The target, a Cupin 2 conserved barrel domain protein: MDASIDWSDLPVHAPITGITGQVRLGAELSAALFRLSPGAVVPRHHHVNEEFGQVLEGSLELEVDAEVSRLAVGDSFLIPGNVPHAAVAGADGCLLLECYAPPRNPFLPAEPGASS

The starting binder, a nanobody of 125 residues: DVQLVESGGGLVNPGGSLRLSCAASGRTFSKYAFGWFRQAPGKEREFVVAITAFGTTIDAVSLEGRFTISRDNAKNTVYLQINSLRPEDTAVYYCASISGRRLGAILEESGYDYWGQGTLVTVSS

A model of the two together, with the target as the first chain:
């Protein structure tokens, strides 16, 4: 078993205009790498999975429940399960690492919610 | 509550440029995101561009970057710069506002709470 992840070896998904990513599923958590083009919008949604995220490149405006924060490279966030969230990538786009527990494949069609 | 009044519409030649203004009144302009929508005759109203409370811009991909939104918080005004105008850009243009805390709805007409009356842009040859 190879514990390292080479993201370039994983299938690239394009679930939403301006957003691509890869995912690695583990037994207790999953990790996903998202590349968001400038101004790309992640619609408001929620899921049972607790979500950790960290901005690796660019910037992100993150809506969690009723609060919006601007995140830069190195900034992280933790969203409890079932809390609605949305995001907009900044002017230089955003490379975003996310982890979910329990494991979630964010690219499957059975999404937990929709933007409103 | 926010009141929005668009201005700057009119008749323009193809290939020309036009700047629309949206004067906003009411409390806390800086806490709102704003969008421009347009409705051509016989068509449904469609998203054009938006700007977040932090100033990030969001464009409709199909409009090829010809539409630029900006905001001036000191003047409580939102602008729409339209370049390389085409006859199909003929429409009533609407300014709308949504709470800056509702990023997830910024692309959706139904997410916007306050609307202006619209300003007509006509592109002729």
């Amino acid at each position: 078993m190879d514990a390292s992840i080479d993201w370039s070896d994983l299938p690239v998904h394009a679930p939403i205009t301006g957003i691509t990513g890869q995912v690695r599923l583990g037994a207790e958590l999953s990790a996903a790498l998202f590349r968001l083009s400038p101004g790309a919008v992640v619609p408001r949604h929620h899921h049972v999975n607790e979500e950790f995220g960290q901005v690796l490149e660019g910037s992100l405006e993150l809506e969690v429940d009723a609060e919006v924060s601007r995140l830069a490279v190195g900034d992280s966030f933790l969203i409890p399960g079932n809390v609605p969230h949305a995001a907009v990538a900044g002017a230089d786009g955003c490379l975003l690492l996310e982890c979910y527990a329990p494991p979630r494949n964010p690219f499957l069609p059975a999404e937990p919610g929709a933007s409103s | 509550d926010v009141q929005l009044v668009e201005s700057g519409g009119g008749l323009v030649n193809p290939g020309g440029s036009l700047r629309l203004s949206c004067a906003a009144s009411g409390r806390t302009f800086s806490k709102y995101a704003f969008g421009w929508f347009r409705q051509a005759p016989g068509k449904e109203r469609e998203f054009v561009v938006a700007i977040t409370a932090f100033g990030t811009t969001i464009d409709a991909v199909s409009l090829e970057g010809r539409f630029t939104i900006s905001r001036d918080n000191a003047k409580n005004t939102v602008y729409l710069q339209i370049n390389s105008l085409r006859p199909e850009d003929t429409a009533v243009y609407y300014c709308a506002s949504i709470s800056g805390r509702r990023l997830g709805a910024i692309l959706e007409e139904s997410g916007y709470d306050y609307w202006g009356q619209g300003t007509l842009v006509t592109v002729s040859s």

The site lay mainly on the target's strands, where acidic Glu61 and Glu63 sat among nonpolar Val41, Val68 and Val88. The binder reached it with two of its complementarity-determining regions: CDR2 supplied Thr52, Phe54, Thr56 and Ile58, and CDR3 supplied Arg101, Leu103, Gly104 and Leu107. Residues are numbered sequentially along each chain, not by an antibody scheme.

Each trial mutated the template, meaning the best design so far, and was compared with it. All structures and outcomes reflect a prediction model's view of the interface, not laboratory measurements.

## Trial 1: position 103

Carrying leucine 103 to tyrosine, the binder was predicted to bind less readily. Leu103 had rested against target Glu61, Glu63, Val68 and Val88, with a backbone hydrogen bond to Glu63. Tyrosine kept these contacts and added a hydrogen bond to Glu61, while binder Phe54 reached target Ser69. However, binder Gly104 lost its backbone hydrogen bond to target Glu63, suggesting that the larger ring displaced the loop.

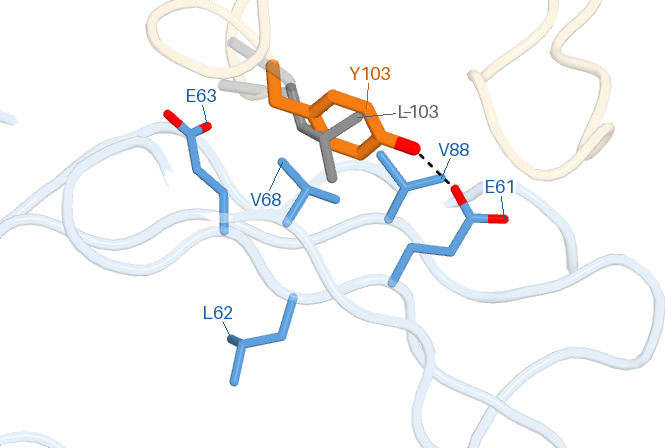
Leucine 103 to tyrosine, with the old side chain gray, the new one orange, and target Glu61, Leu62, Glu63, Val68 and Val88 blue. Throughout, dashed lines are the polar contacts of just the one model drawn; the discussion ignores those that don't recur across predictions.

## Trial 2: position 107

With leucine 107 to tyrosine, the binder was expected to bind far less tightly. Leu107 had made a nonpolar contact with target Val41, and the mutant could not be placed reliably on the target. A long, rigid ring with a polar tip may have fitted this small patch poorly.

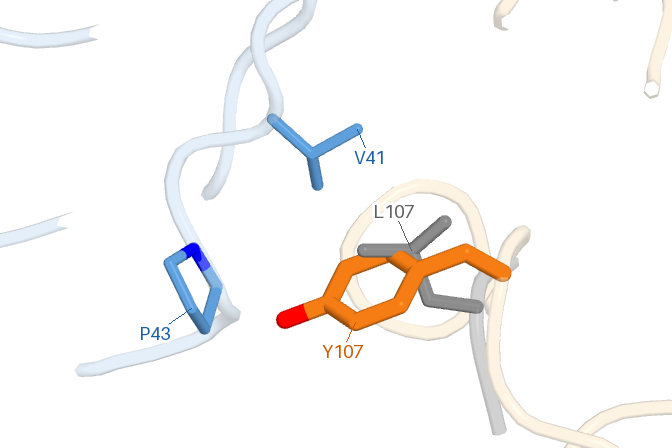
Leucine 107 to tyrosine, beside target Val41 and Pro43.

## Trial 3: position 103

Introducing leucine 103 to lysine greatly decreased predicted affinity. No dependable binding arrangement emerged. Although a positive charge might seem suited to target Glu61 and Glu63, leucine had also covered Val68 and Val88. Lysine probably matched those valines poorly, and partly burying its charge would carry a cost.

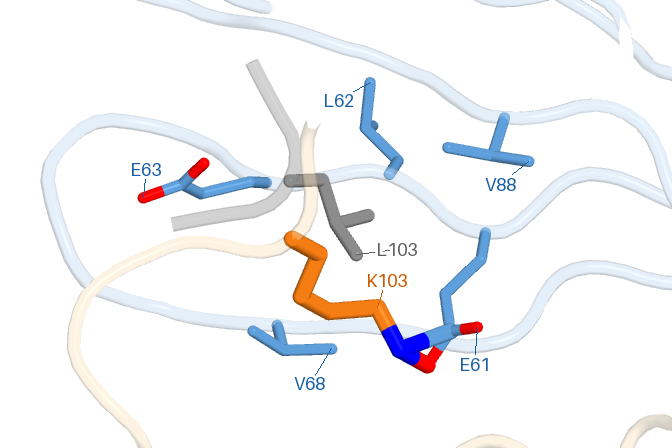
Leucine 103 to lysine, with target Glu61, Glu63, Val68 and Val88.

## Trial 4: position 108

What glutamate 108 to glutamine produced was essentially unaltered predicted binding. Neither side chain made a lasting contact with the target, which may explain why removing this CDR3 charge mattered little. Binder Val61, in the framework, gained a contact with target Thr17, but the mutation was not retained.

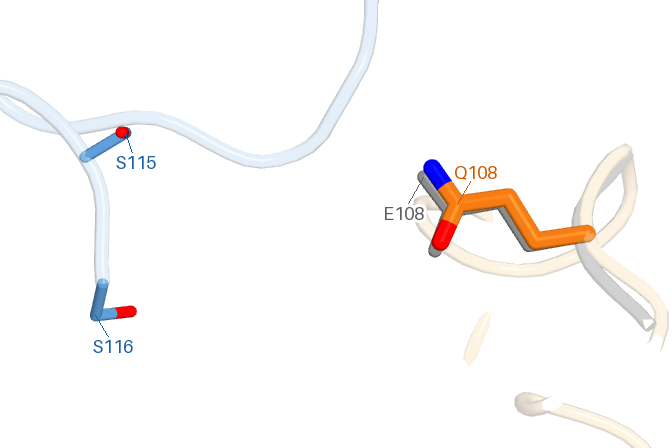
Glutamate 108 to glutamine, with target Ser115 and Ser116.

## Trial 5: position 54

Phenylalanine 54 to glutamate rendered the binder far less potent in the prediction. The ring had lain against target Glu61, Val68 and Arg70, and without it the binder's placement became uncertain. Glutamate removed a broad packing surface, and repulsion from target Glu61 may have outweighed any attraction to Arg70.

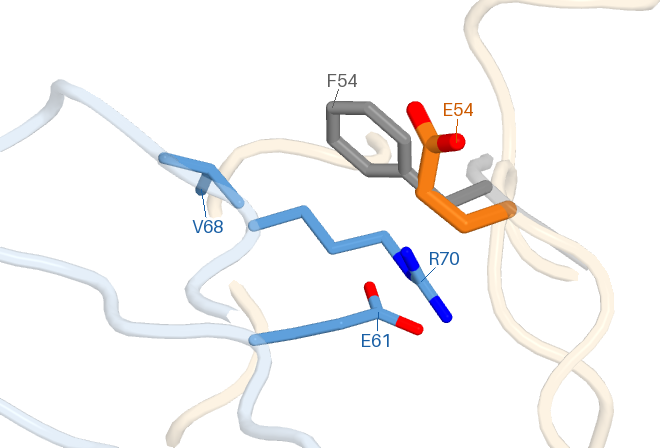
Phenylalanine 54 to glutamate, near target Glu61, Val68 and Arg70.

## Trial 6: position 52

After the mutation threonine 52 to histidine, the binder was modelled as binding much less readily. Thr52 had both touched and hydrogen-bonded to target Glu61, whereas the mutant had no well-defined complex. Histidine can also donate a hydrogen bond, but its ring probably could not reproduce the geometry of threonine's short side chain.

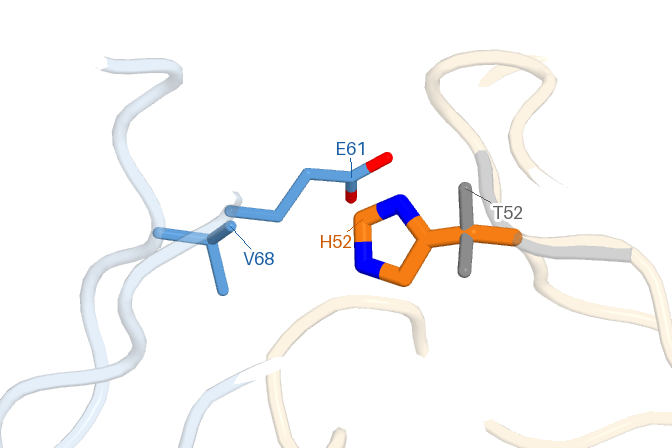
Threonine 52 to histidine, overlaid on the template's pose, with target Glu61 and Val68.

## Trial 7: position 104

With glycine 104 to alanine, the binder was expected to bind far less tightly. Gly104 had formed a backbone hydrogen bond to target Glu63, and one added methyl group left the binding mode unresolved. The loop may have depended on glycine's small size, or on backbone angles that other residues adopt less easily.

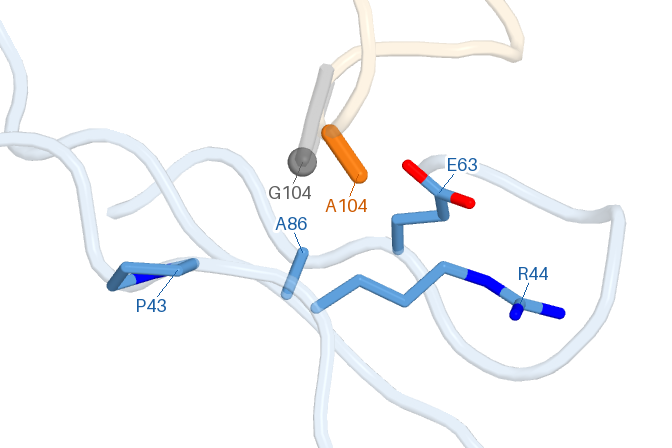
Glycine 104 to alanine, with target Pro43, Arg44, Glu63 and Ala86.

## Trial 8: positions 101, 103 and 104

Introducing arginine 101 to asparagine, leucine 103 to glutamate and glycine 104 to methionine sharply decreased computed affinity. No reliable interface remained. Binder Arg101 had touched target Ala66 and Val68 and formed a salt bridge with Glu67, which neutral asparagine could not replace. The other mutations brought negative charge and bulk toward target Glu63, so any of the three could have contributed.

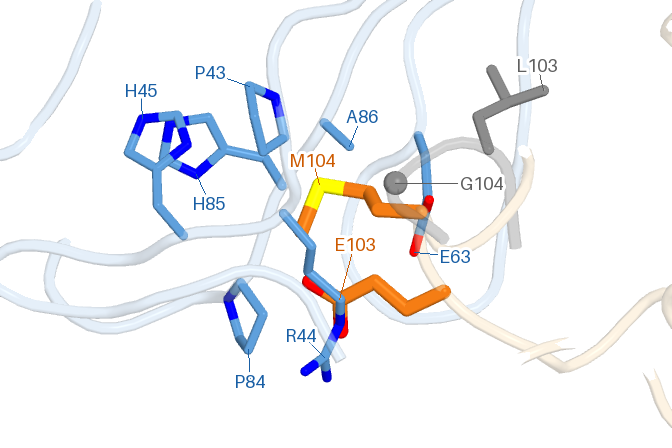
Leucine 103 to glutamate and glycine 104 to methionine, overlaid on the template's pose, with target Arg44, Glu63 and Ala86.

## Trial 9: positions 56, 98 and 104

Together, threonine 56 to valine, isoleucine 98 to proline and glycine 104 to alanine produced much weaker predicted binding. The mutant lacked a convincing position on the target. Valine had no hydroxyl to preserve the hydrogen bond from binder Thr56 to target Glu61. Binder Ile98 had made no persistent contact, although proline could have reshaped CDR3. Since the alanine alone had caused a large loss, the other mutations could not be judged.

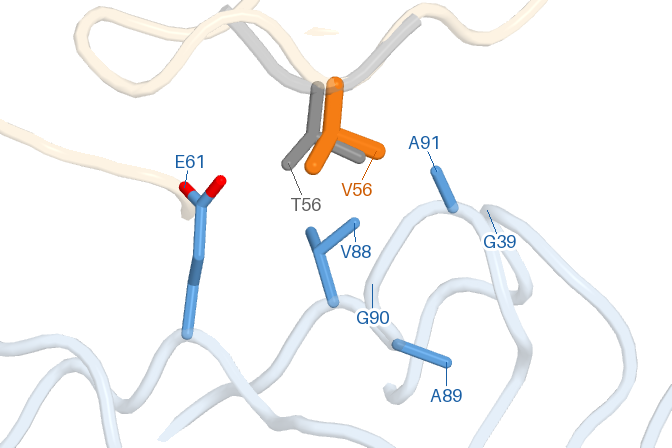
Threonine 56 to valine, near target Glu61, Val88 and Gly90.

## Trial 10: positions 58, 107 and 108

Isoleucine 58 to valine, leucine 107 to glutamate and glutamate 108 to aspartate were predicted to render the binder far less potent. Binder Ile58 had touched target Gly39, Val41 and Val88, binder Leu107 had shared Val41, and position 108 had no regular partner. The new contacts could not be established. A charge beside target Val41 was a plausible cause, though it was not tested separately.

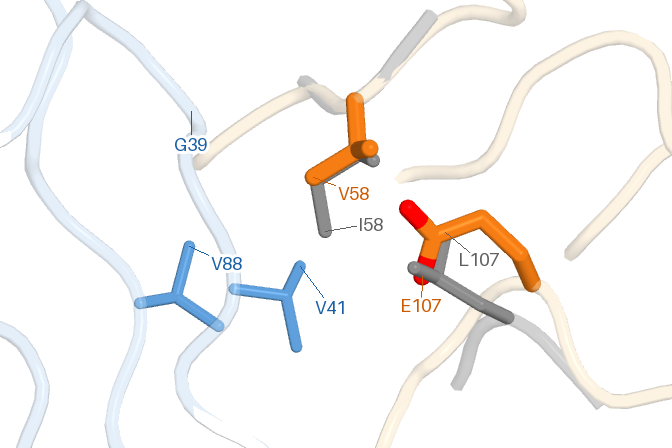
Isoleucine 58 to valine and leucine 107 to glutamate, overlaid on the template's pose, with target Gly39, Val41 and Val88.

## Trial 11: position 104

Carrying glycine 104 to glutamine, the binder was predicted to bind far less readily. Glutamine could in principle have hydrogen-bonded to target Glu63, as glycine's backbone had, yet no trustworthy complex resulted. A polar side chain apparently did not make up for lost room or backbone freedom.

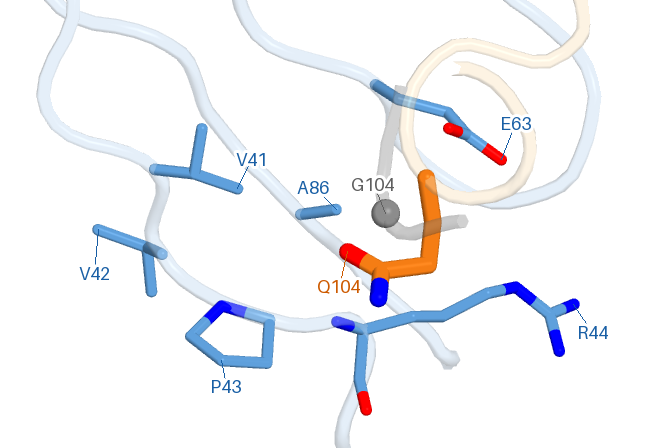
Glycine 104 to glutamine, with target Pro43, Arg44, Glu63 and Ala86.

## Trial 12: position 104

With glycine 104 to arginine, the binder was expected to bind much less tightly. Arginine offered a possible salt bridge to glycine's partner, target Glu63, but the binder found no settled orientation. Given the alanine and glutamine results, losing glycine was a likelier cause than the charge. The starting design remained the template.

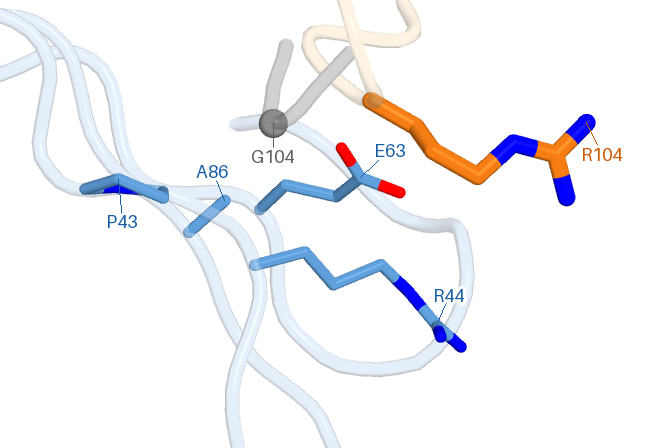
Glycine 104 to arginine, with target Pro43, Arg44, Glu63 and Ala86.

## Trial 13: position 99

Introducing serine 99 to aspartate greatly increased predicted affinity. Neither residue at this CDR3 position touched the target consistently, so the contacts did not explain the gain. Aspartate might have steadied the loop's binding conformation, but that was conjecture. The mutant became the template.

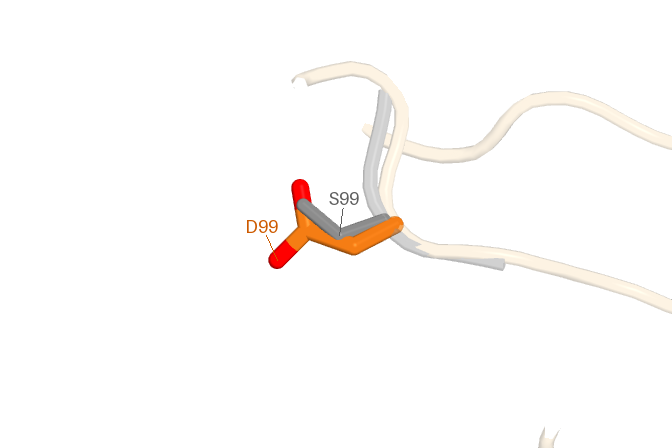
Serine 99 to aspartate, with no target residue close enough to be drawn.

## Trial 14: position 53

What alanine 53 to isoleucine produced was tighter predicted binding. Ala53, in CDR2, had no stable target contact, and isoleucine only grazed target Val68. Binder Leu103 also gained a contact with target Leu62, so the larger nonpolar side chain may have helped by settling nearby packing. Ile53 joined Asp99 in the template.

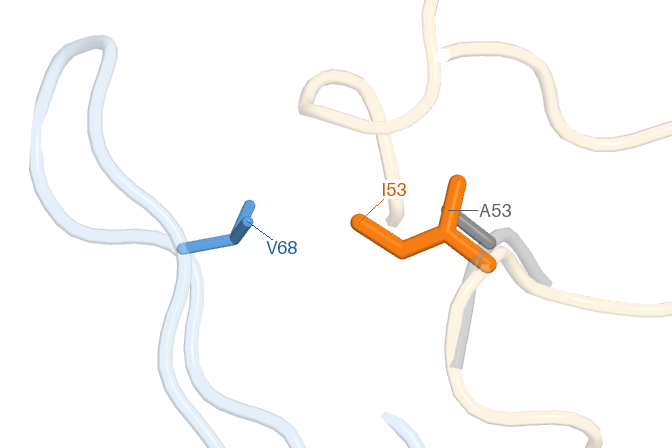
Alanine 53 to isoleucine, beside target Val68.

## Trial 15: position 58

Isoleucine 58 to arginine left the binder about as potent as the template in the prediction. Arginine kept the contact with target Gly39 but gave up those with Val41 and Val88. This suggested that the position did not need to cover both valines. The template kept isoleucine.

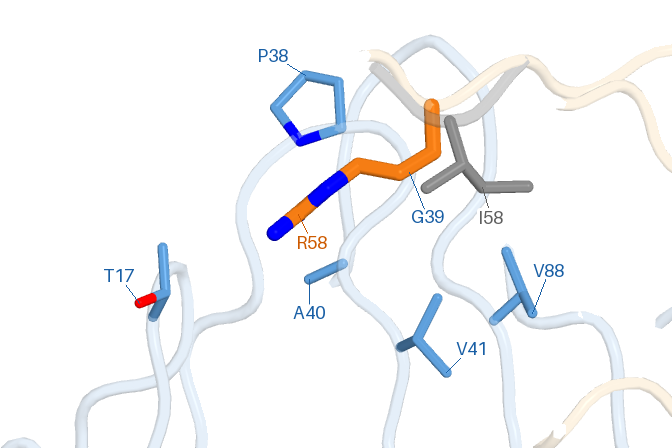
Isoleucine 58 to arginine, with target Thr17, Gly39, Val41 and Val88.

## Trial 16: positions 52, 54 and 103

Bearing threonine 52 to glutamate, phenylalanine 54 to glycine and leucine 103 to valine, the binder was modelled as binding far less readily. Its location on the target became doubtful. Glutamate put a like charge where threonine had hydrogen-bonded to target Glu61. Glycine replaced a residue that by then touched target Glu61, Val68, Ser69 and Arg70, with a backbone hydrogen bond to Arg70. Valine shortened the reach toward target Val68 and Val88. These likely costs could not be separated.

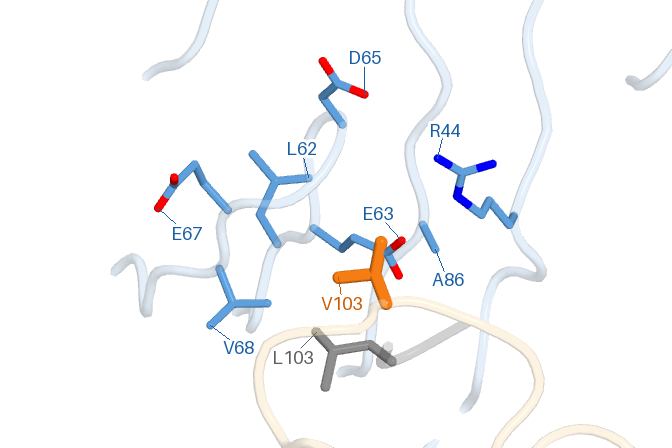
Leucine 103 to valine, overlaid on the template's pose, with target Leu62, Glu63 and Val68.

## Trial 17: positions 103, 104 and 107

With leucine 103 to phenylalanine, glycine 104 to serine and leucine 107 to methionine, the binder was expected to bind far less tightly. Phenylalanine kept leucine's contacts and added target Ala86 and Ala87. Serine preserved the backbone hydrogen bond to target Glu63, bonded to it through the side chain as well, and touched Arg44. Methionine still met target Val41, while binder Ile58 lost target Gly39. These mostly richer contacts did not explain the decline, although strain in CDR3 was possible.

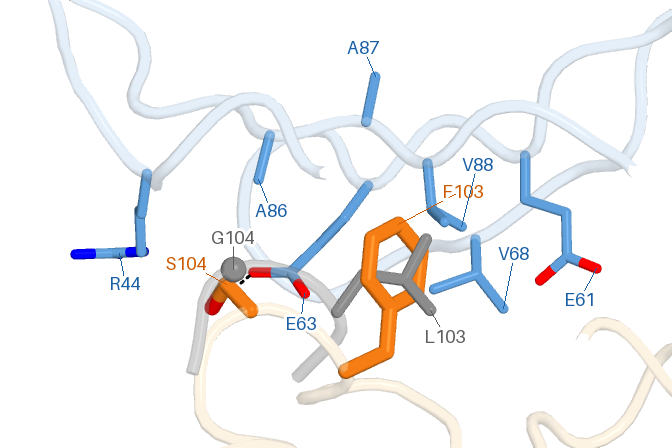
Leucine 103 to phenylalanine and glycine 104 to serine, with target Arg44, Glu63, Ala86 and Ala87.

## Trial 18: positions 57, 58 and 107

Introducing threonine 57 to alanine, isoleucine 58 to valine and leucine 107 to methionine increased computed affinity. Position 57 only brushed target Gly39, before and after. Valine retained target Gly39 and Val41 but lost Val88, methionine maintained the contact with Val41, and binder Val61 gained target Thr17. A shorter side chain and a more flexible one may have fitted better around target Val41, but no single mutation could be credited. All three entered the template.

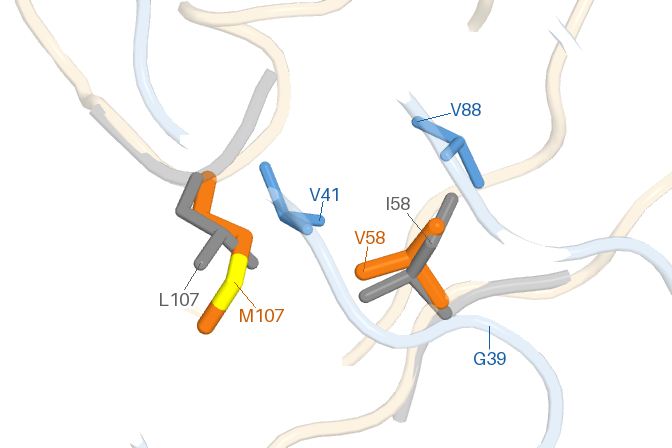
Isoleucine 58 to valine and leucine 107 to methionine, with target Gly39, Val41 and Val88.

## The resulting design

The best design overall combined alanine 53 to isoleucine, threonine 57 to alanine, isoleucine 58 to valine, serine 99 to aspartate and leucine 107 to methionine. It had a confidently modelled interface and was predicted to bind far more tightly than the starting binder.

Its sequence was: DVQLVESGGGLVNPGGSLRLSCAASGRTFSKYAFGWFRQAPGKEREFVVAITIFGTAVDAVSLEGRFTISRDNAKNTVYLQINSLRPEDTAVYYCASIDGRRLGAIMEESGYDYWGQGTLVTVSS

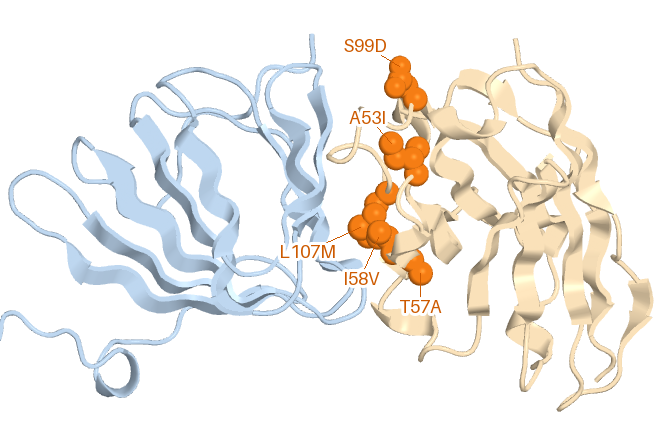
The final complex, with the target pale blue, the binder pale orange and the side chains that differ from the start shown as orange spheres.

The predictions favored a binder that met the target's glutamates with neutral hydrogen bond donors and its valines with nonpolar side chains. Binder Thr52 and Thr56 supplied small hydroxyl groups for target Glu61, while the backbone of binder Leu103 and Gly104 engaged target Glu63. An aromatic ring at binder position 54 and leucine at 103 provided the main packing around target Val68, which binder Arg101 also touched.

Around this core, the predictions favored aspartate at binder position 99 and isoleucine at 53, despite little or no direct contact. Position 107 suited leucine or methionine against target Val41. Position 58 was more permissive, accepting isoleucine, arginine or, in combination, valine, and position 108 tolerated glutamine.

They disfavored replacing binder Gly104, enlarging Thr52 to histidine, putting tyrosine at 103 or 107, and substituting charged residues for Phe54 or Leu103. Preserving the fit of the core was favored over adding contacts to it.